# A nanobody against acylphosphatase

The target was acylphosphatase from Bacteroidota.

Target sequence: MLRHYNITVKGRVQGVAFRFNAQAEASKLDLTGYVKNLADGDVYIEAEGDEEKINKFINWCYVGPRLAQVQEVIAEESETKGFQTFELKR

Starting nanobody, numbered sequentially: QVQLQESGGGLVQAGGSLRLSCAASGISIRGQIVAWYRQTPGKQRERIAIIMYANVKKYVDSVKGRFTISRDDAKNTMYLQMNSLIPEDTAVYYCNLIALYRGRLQDFWGRGTQVTVSS

Structure prediction before any mutation:
Amino acid sequence: MLRHYNITVKGRVQGVAFRFNAQAEASKLDLTGYVKNLADGDVYIEAEGDEEKINKFINWCYVGPRLAQVQEVIAEESETKGFQTFELKR
Amino acid sequence: QVQLQESGGGLVQAGGSLRLSCAASGISIRGQIVAWYRQTPGKQRERIAIIMYANVKKYVDSVKGRFTISRDDAKNTMYLQMNSLIPEDTAVYYCNLIALYRGRLQDFWGRGTQVTVSS
Repeated sequence: MLRHYNITVKGRVQGVAFRFNAQAEASKLDLTGYVKNLADGDVYIEAEGDEEKINKFINWCYVGPRLAQVQEVIAEESETKGFQTFELKR
Repeated sequence: QVQLQESGGGLVQAGGSLRLSCAASGISIRGQIVAWYRQTPGKQRERIAIIMYANVKKYVDSVKGRFTISRDDAKNTMYLQMNSLIPEDTAVYYCNLIALYRGRLQDFWGRGTQVTVSS
């Protein structure tokens, strides 16, 4: 069943290749959506796919790439948008 | 209804050991982030141990080498092995589970168990 979660990652998460690695991890998990940096320093993600795989992706977000220092992850379900790929947005 | 229940706390002499357990019901801990926190009066709760993605374990410096977090997913239970206890370890210990539940990533907490380390 296709599910959609809005995910916010807080901490030292920009400038550490977070978006590139998030795209790679989401693709391995067959998730669609996108990842982008927010002006306040957060990383924002919308992810669609199987809920078990979204959960694994969220758990990865707590670790992040090697140089990330993740302080908090917030995730909430919302309506599906039908993303076709997992995009790295600027 | 999700519930977490700690056990294994108590009074122990400095240098001793305790093993805390936390049993979960109403949700499976399999694949979820689990952690132990502690709190002394007048201070905020401090995360001291966590199991993260791919079974990555992290500890605060004050407990590294003395405490070990573990889990038994078949028993739906997480553990904290505490060795070489010192009076500064005296606190209420809480287990924590982070999981998607009813459309939201949520923290679930136990009621806490007192650990008192006497000199």

All structures here were model-generated, and binding effects were predicted from them rather than measured.

## CDR2 and the neighbouring loops

Let's begin with Lys58→Ile, in the binder's CDR2, where the lysine had no stable contact with the target. Predicted direction for binding: essentially none. Isoleucine found no partner either, and the starting design remained the current lead.

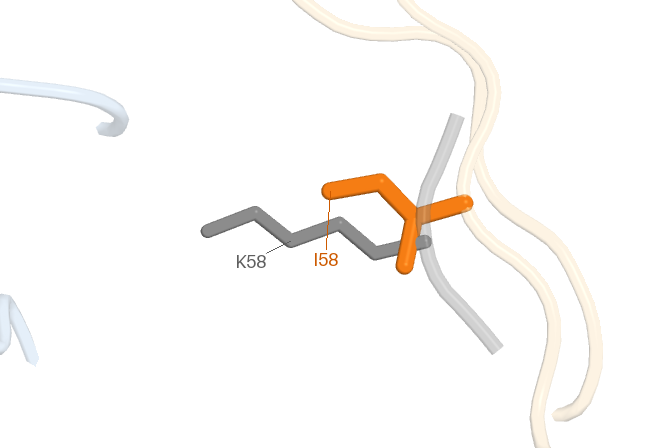
Lys58→Ile, with the old side chain gray and the new one orange; target residues, blue in other close-ups, are too distant to appear. Here and below, any dashes link polar atoms that lie close in one sampled model; the text follows the consensus of the predictions, so the two can differ.

Next came Tyr53→Leu. This CDR2 tyrosine hydrogen-bonded to target Glu25 and lay against Asn59 and Trp60 on a target helix. For predicted binding, the mutation was detrimental. Leucine kept the helix contacts but had no hydroxyl for Glu25, a likely cost in these surroundings.

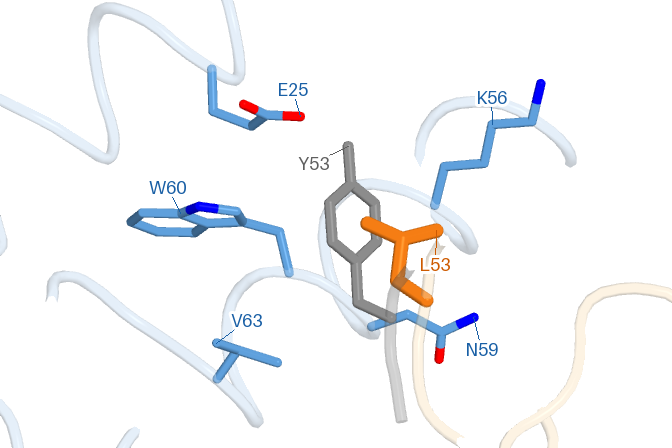
Tyr53→Leu beside target Glu25, Asn59 and Trp60.

The third mutant combined Ile33→Ser, Tyr53→Leu and Leu100→Phe. In CDR1, Ile33 touched target Asn59 and Tyr62; in CDR3, Leu100 touched target Tyr5, Asn55 and Ile58. The combination hurt predicted binding badly. The mutant could not be placed reliably on the target, so contacts could not tell us which mutation was responsible.

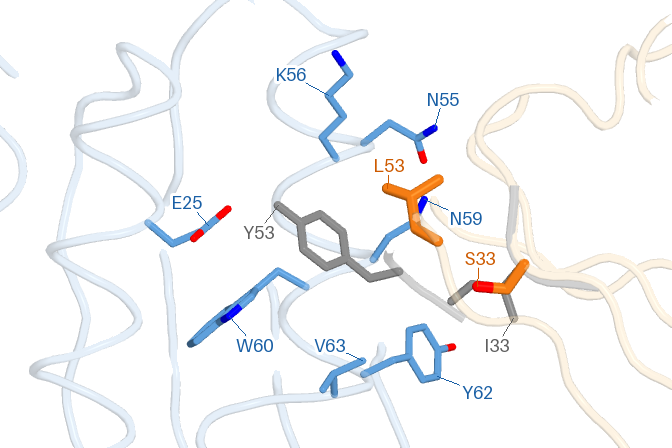
Tyr53→Leu and Ile33→Ser, overlaid on the earlier pose, near target Glu25, Asn59, Trp60 and Tyr62.

Now take Leu100→Asp with Leu105→Tyr, both in CDR3. Leu105 shared target Ile58 with Leu100, also touched target Tyr62, Val73 and Ala75, and paired its backbone with Ala75. On this prediction, the pair would make binding much weaker. Again, no dependable pose emerged. A charge and a bulky ring may have fitted this largely nonpolar patch poorly, though neither was tested alone.

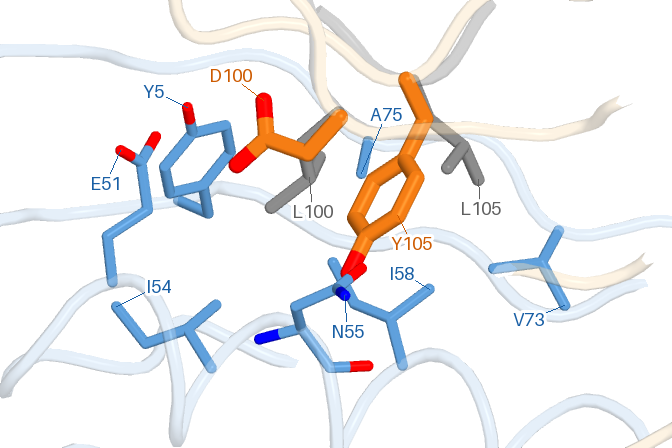
Leu105→Tyr and Leu100→Asp, overlaid on the earlier pose, near target Tyr5, Ile58, Val73 and Ala75.

Back in CDR1, Ile33→Pro replaced the side chain resting on target Asn59 and Tyr62. Predicted direction for binding: downward. Proline reached only Asn59. Its ring also restricts the backbone and removes an amide hydrogen, which may have mattered more than the lost contact.

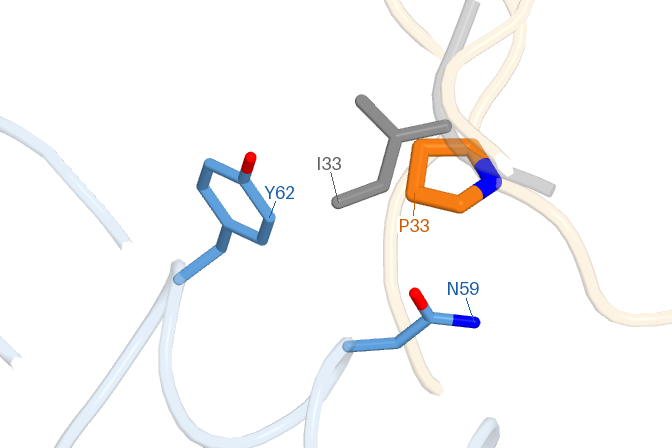
Ile33→Pro beside target Asn59 and Tyr62.

What about Val56→Ile? This CDR2 valine made no lasting contact with the target. For predicted binding, the mutation was beneficial. Isoleucine settled against target Val63, its extra carbon apparently closing a gap between nonpolar side chains. This mutant became the current lead.

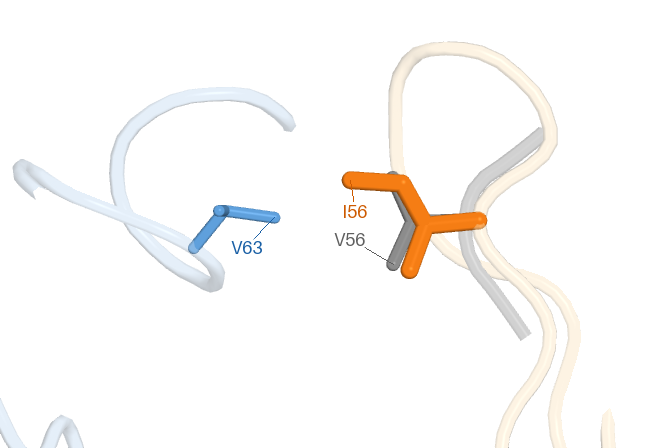
Val56→Ile beside target Val63.

On that background, Tyr53→Glu revisited the tyrosine that met target Glu25, Asn59 and Trp60. The change hurt predicted binding. Glutamate still touched Asn59 and Trp60, but the Glu25 bond vanished, and binder Met52 lost contact with target Tyr62. A negative charge near Glu25 was probably unwelcome.

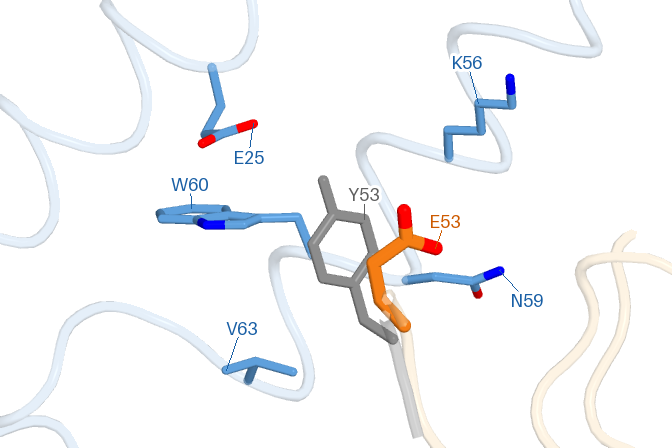
Tyr53→Glu among target Glu25, Lys56, Asn59 and Trp60.

## CDR3 and the target's strand

Arg104→Tyr replaced a CDR3 arginine lying against target Glu76. On this prediction, the mutation would make binding weaker. Tyrosine lay against Glu76 too, so contacts alone did not explain the result. Losing a positive charge beside an acidic residue was a plausible cause.

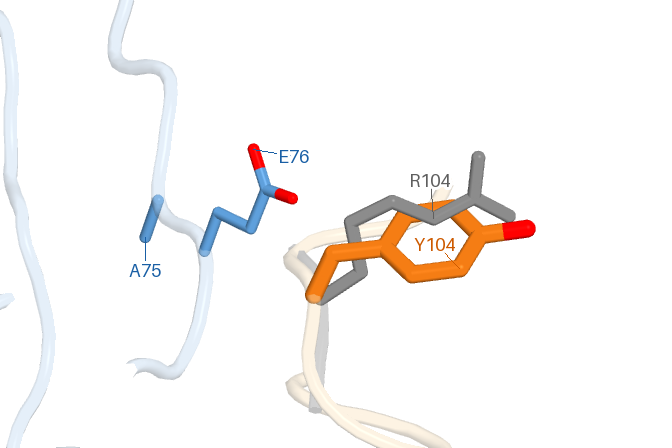
Arg104→Tyr beside target Ala75 and Glu76.

Then came Gly31→Asn, Gly103→Phe and Leu105→Thr together. The glycines' backbones hydrogen-bonded to target Asn59 and Glu77, respectively, while Leu105 spanned the target's helix and strand. Predicted direction for binding: downward. The backbone bonds survived, Phe103 leaned on Glu77, and Thr105 hydrogen-bonded to the target backbone at Val73 and Ala75. But threonine gave up the packing against target Ile58, Tyr62 and Val73. That may have outweighed the gains, although no mutation was isolated.

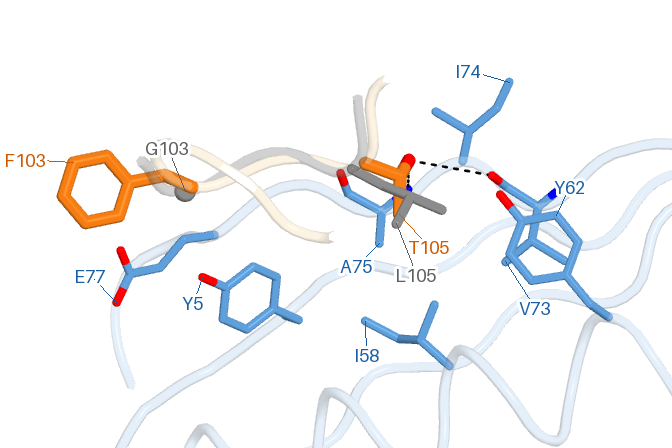
Leu105→Thr and Gly103→Phe with target Ile58, Tyr62, Val73, Ala75 and Glu77.

Further along CDR3, Asp107→His changed a residue with no regular target partner. For predicted binding, it was about neutral. Histidine grazed target Tyr62 while binder Met52 lost its contact with that ring, perhaps an even trade. The current lead stood.

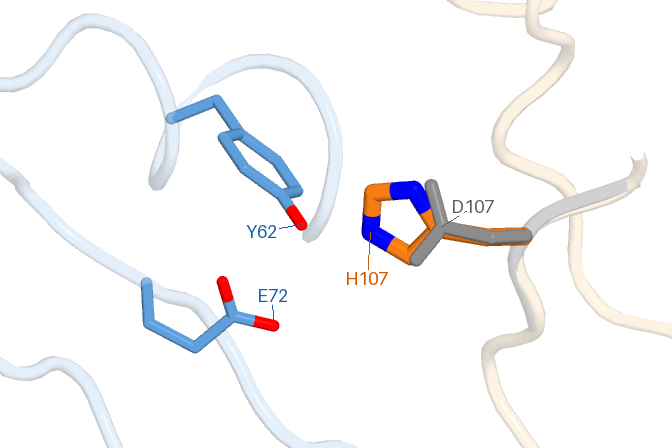
Asp107→His near target Tyr62 and Glu72.

## The loops around the target's helix

In CDR1, Gln32→Asn shortened a side chain that hydrogen-bonded to target Asn55. The change was roughly neutral for predicted binding. The shorter amide made the same bond, which probably explained why, and the current lead was retained.

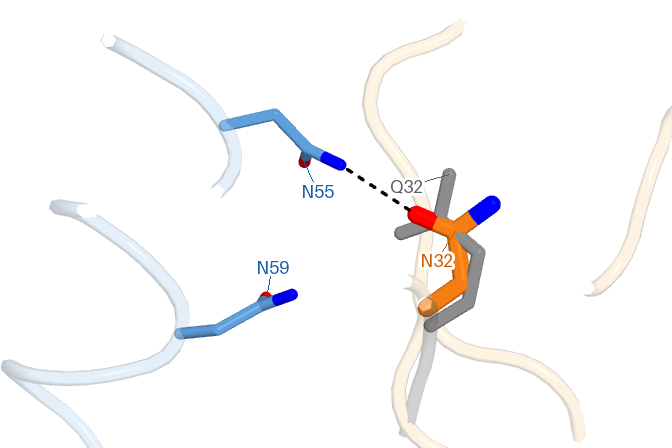
Gln32→Asn beside target Asn55 and Asn59.

Now consider Ile33→Val, Met52→Pro and Lys58→Ile. Ile33 touched target Asn59 and Tyr62, Met52 in CDR2 touched target Tyr62 and Val63, and Lys58 had no consistent partner. On this prediction, the trio would make binding weaker. Val33 kept its predecessor's contacts, but Pro52 reached only Val63. Binder Tyr53 also lost its bond to Glu25, and binder Ile56 came off Val63, suggesting that CDR2 had shifted unfavorably.

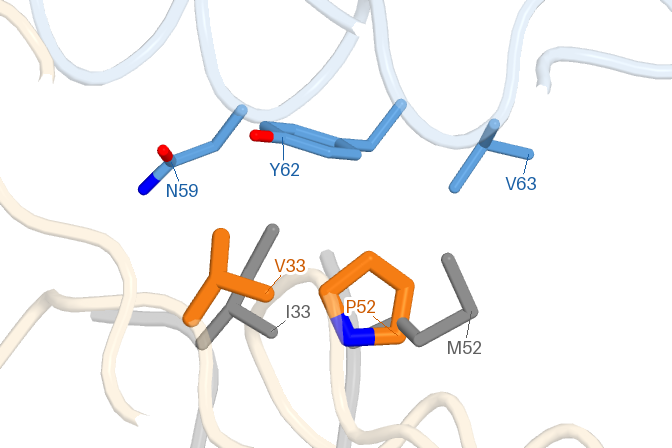
Met52→Pro and Ile33→Val against target Asn59, Tyr62 and Val63.

Another mutant joined Met52→Pro, Tyr53→Leu and Asp107→His. Recall that Met52 covered target Tyr62 and Val63, Tyr53 met target Glu25, Asn59 and Trp60, and Asp107 was unengaged. Predicted direction for binding: upward. This became the current lead.

Pro52 touched Val63, Leu53 spread across Asn59, Trp60 and Val63, and His107 brushed Tyr62. The Glu25 bond was gone, as was binder Leu105's contact with Tyr62. Notice that each mutation had appeared before in a mutant that brought no gain. Perhaps the reshaped CDR2 seated leucine better on the helix, but the credit belonged to the combination.

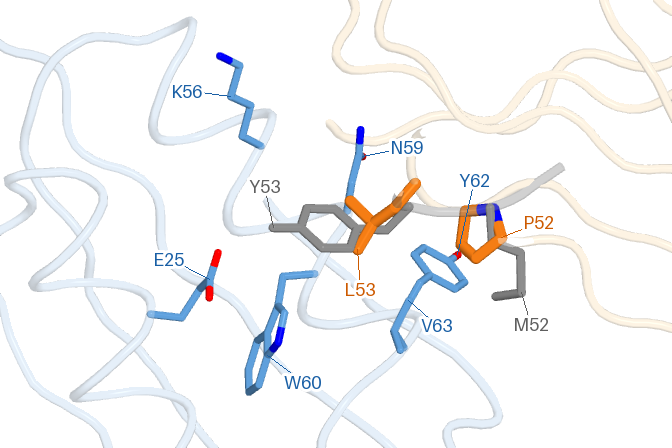
Tyr53→Leu and Met52→Pro with target Glu25, Asn59, Trp60, Tyr62 and Val63.

Pro52→Ser then replaced the new proline, which sat against target Val63. For predicted binding, this was detrimental. Serine only skimmed Asn59 and Val63. Binder Leu53 left target Trp60 and Val63, instead touching target Lys56 and making a backbone hydrogen bond to Asn59. That supported the idea that proline had held its neighbour in place.

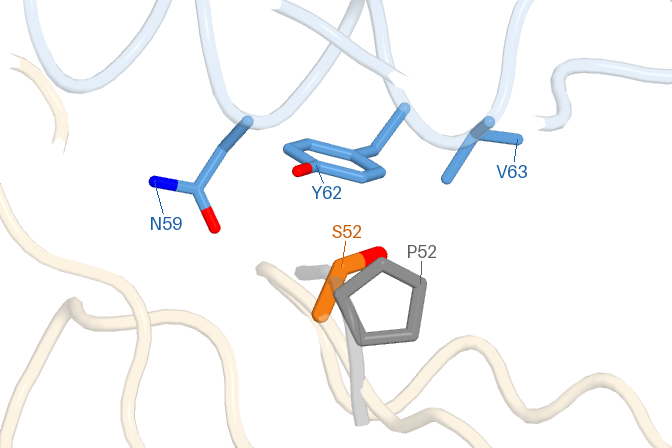
Pro52→Ser near target Asn59, Tyr62 and Val63.

In CDR3, Leu100→Val came with Arg104→Asn. Leu100 nestled against target Tyr5, Asn55 and Ile58, while Arg104 by now only grazed target Tyr5, Ala75 and Glu76. The pair hurt predicted binding severely. Valine fell short of Ile58, and asparagine made only faint contact with Ala75 and Glu76. Lost nonpolar reach and lost charge could both have contributed.

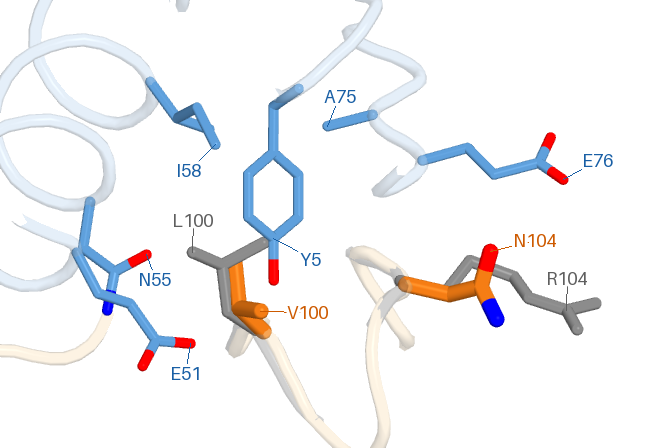
Leu100→Val and Arg104→Asn with target Tyr5, Asn55, Ile58 and Glu76.

In CDR1, Gln32→Asn was paired with Ile33→Val. Gln32 hydrogen-bonded to target Asn55, and Ile33 rested on target Asn59 and Tyr62. On this prediction, the pair would make binding stronger, and it was carried forward. Yet Asn32 only brushed Asn55 and Asn59, and Val33 kept Asn59 alone. These sparser contacts did not explain the gain.

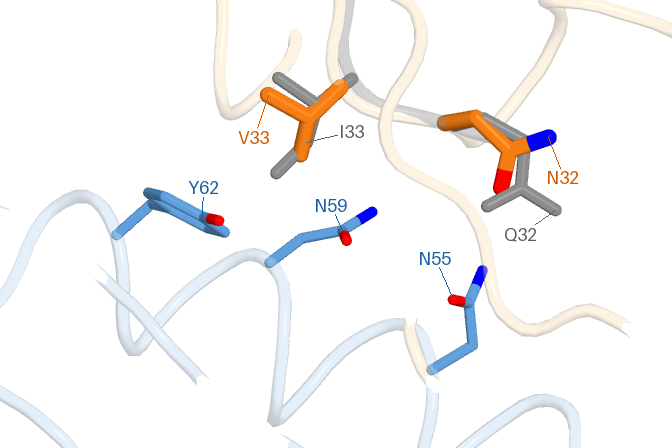
Ile33→Val and Gln32→Asn beside target Asn55, Asn59 and Tyr62.

## The interface as a whole

That mutant was the best overall, with predicted binding far better than at the start. It carried Gln32→Asn, Ile33→Val, Met52→Pro, Tyr53→Leu, Val56→Ile and Asp107→His.

Final sequence: QVQLQESGGGLVQAGGSLRLSCAASGISIRGNVVAWYRQTPGKQRERIAIIPLANIKKYVDSVKGRFTISRDDAKNTMYLQMNSLIPEDTAVYYCNLIALYRGRLQHFWGRGTQVTVSS

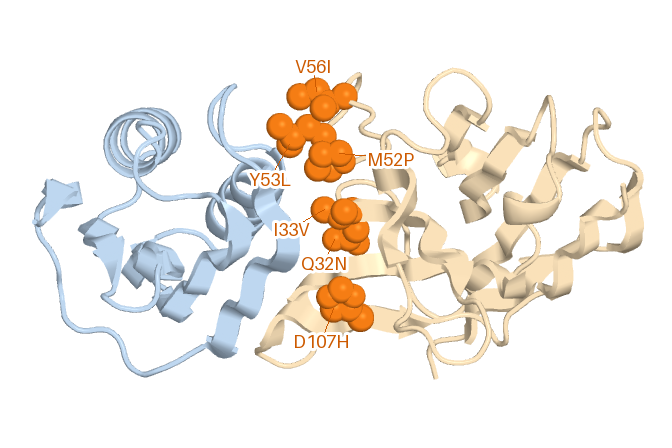
The final complex, with the target pale blue, the binder pale orange and side chains that differ from the start as orange spheres.

The final complex was modelled with confidence. Binder Ile50, Pro52 and Ile98 gathered around target Tyr62, and binder Arg104 formed a salt bridge with target Glu76. Hydrogen bonds linked binder His107 to target Glu72, binder Lys58 to the target backbone at Val63, and framework Arg47 to the target backbone at Val70 and Gln71.

So what did this target want? In CDR3, the predictions favored leucines at 100 and 105, long enough to reach target Ile58, arginine at 104 beside Glu76, and backbone pairing from 103 and 105 to the target strand. In CDR2, they favored nonpolar cover over target Val63: isoleucine at 56, plus proline at 52 and leucine at 53, a pair that arrived with His107. With methionine at 52, tyrosine was preferred at 53. In CDR1, they favored a small amide at 32 together with a small, branched, nonpolar side chain at 33.

The predictions argued against proline at 33, serine at 52, glutamate at 53 and tyrosine at 104. They also argued against replacing the CDR3 leucines with shorter, polar or aromatic side chains, though that evidence came entirely from combined mutations.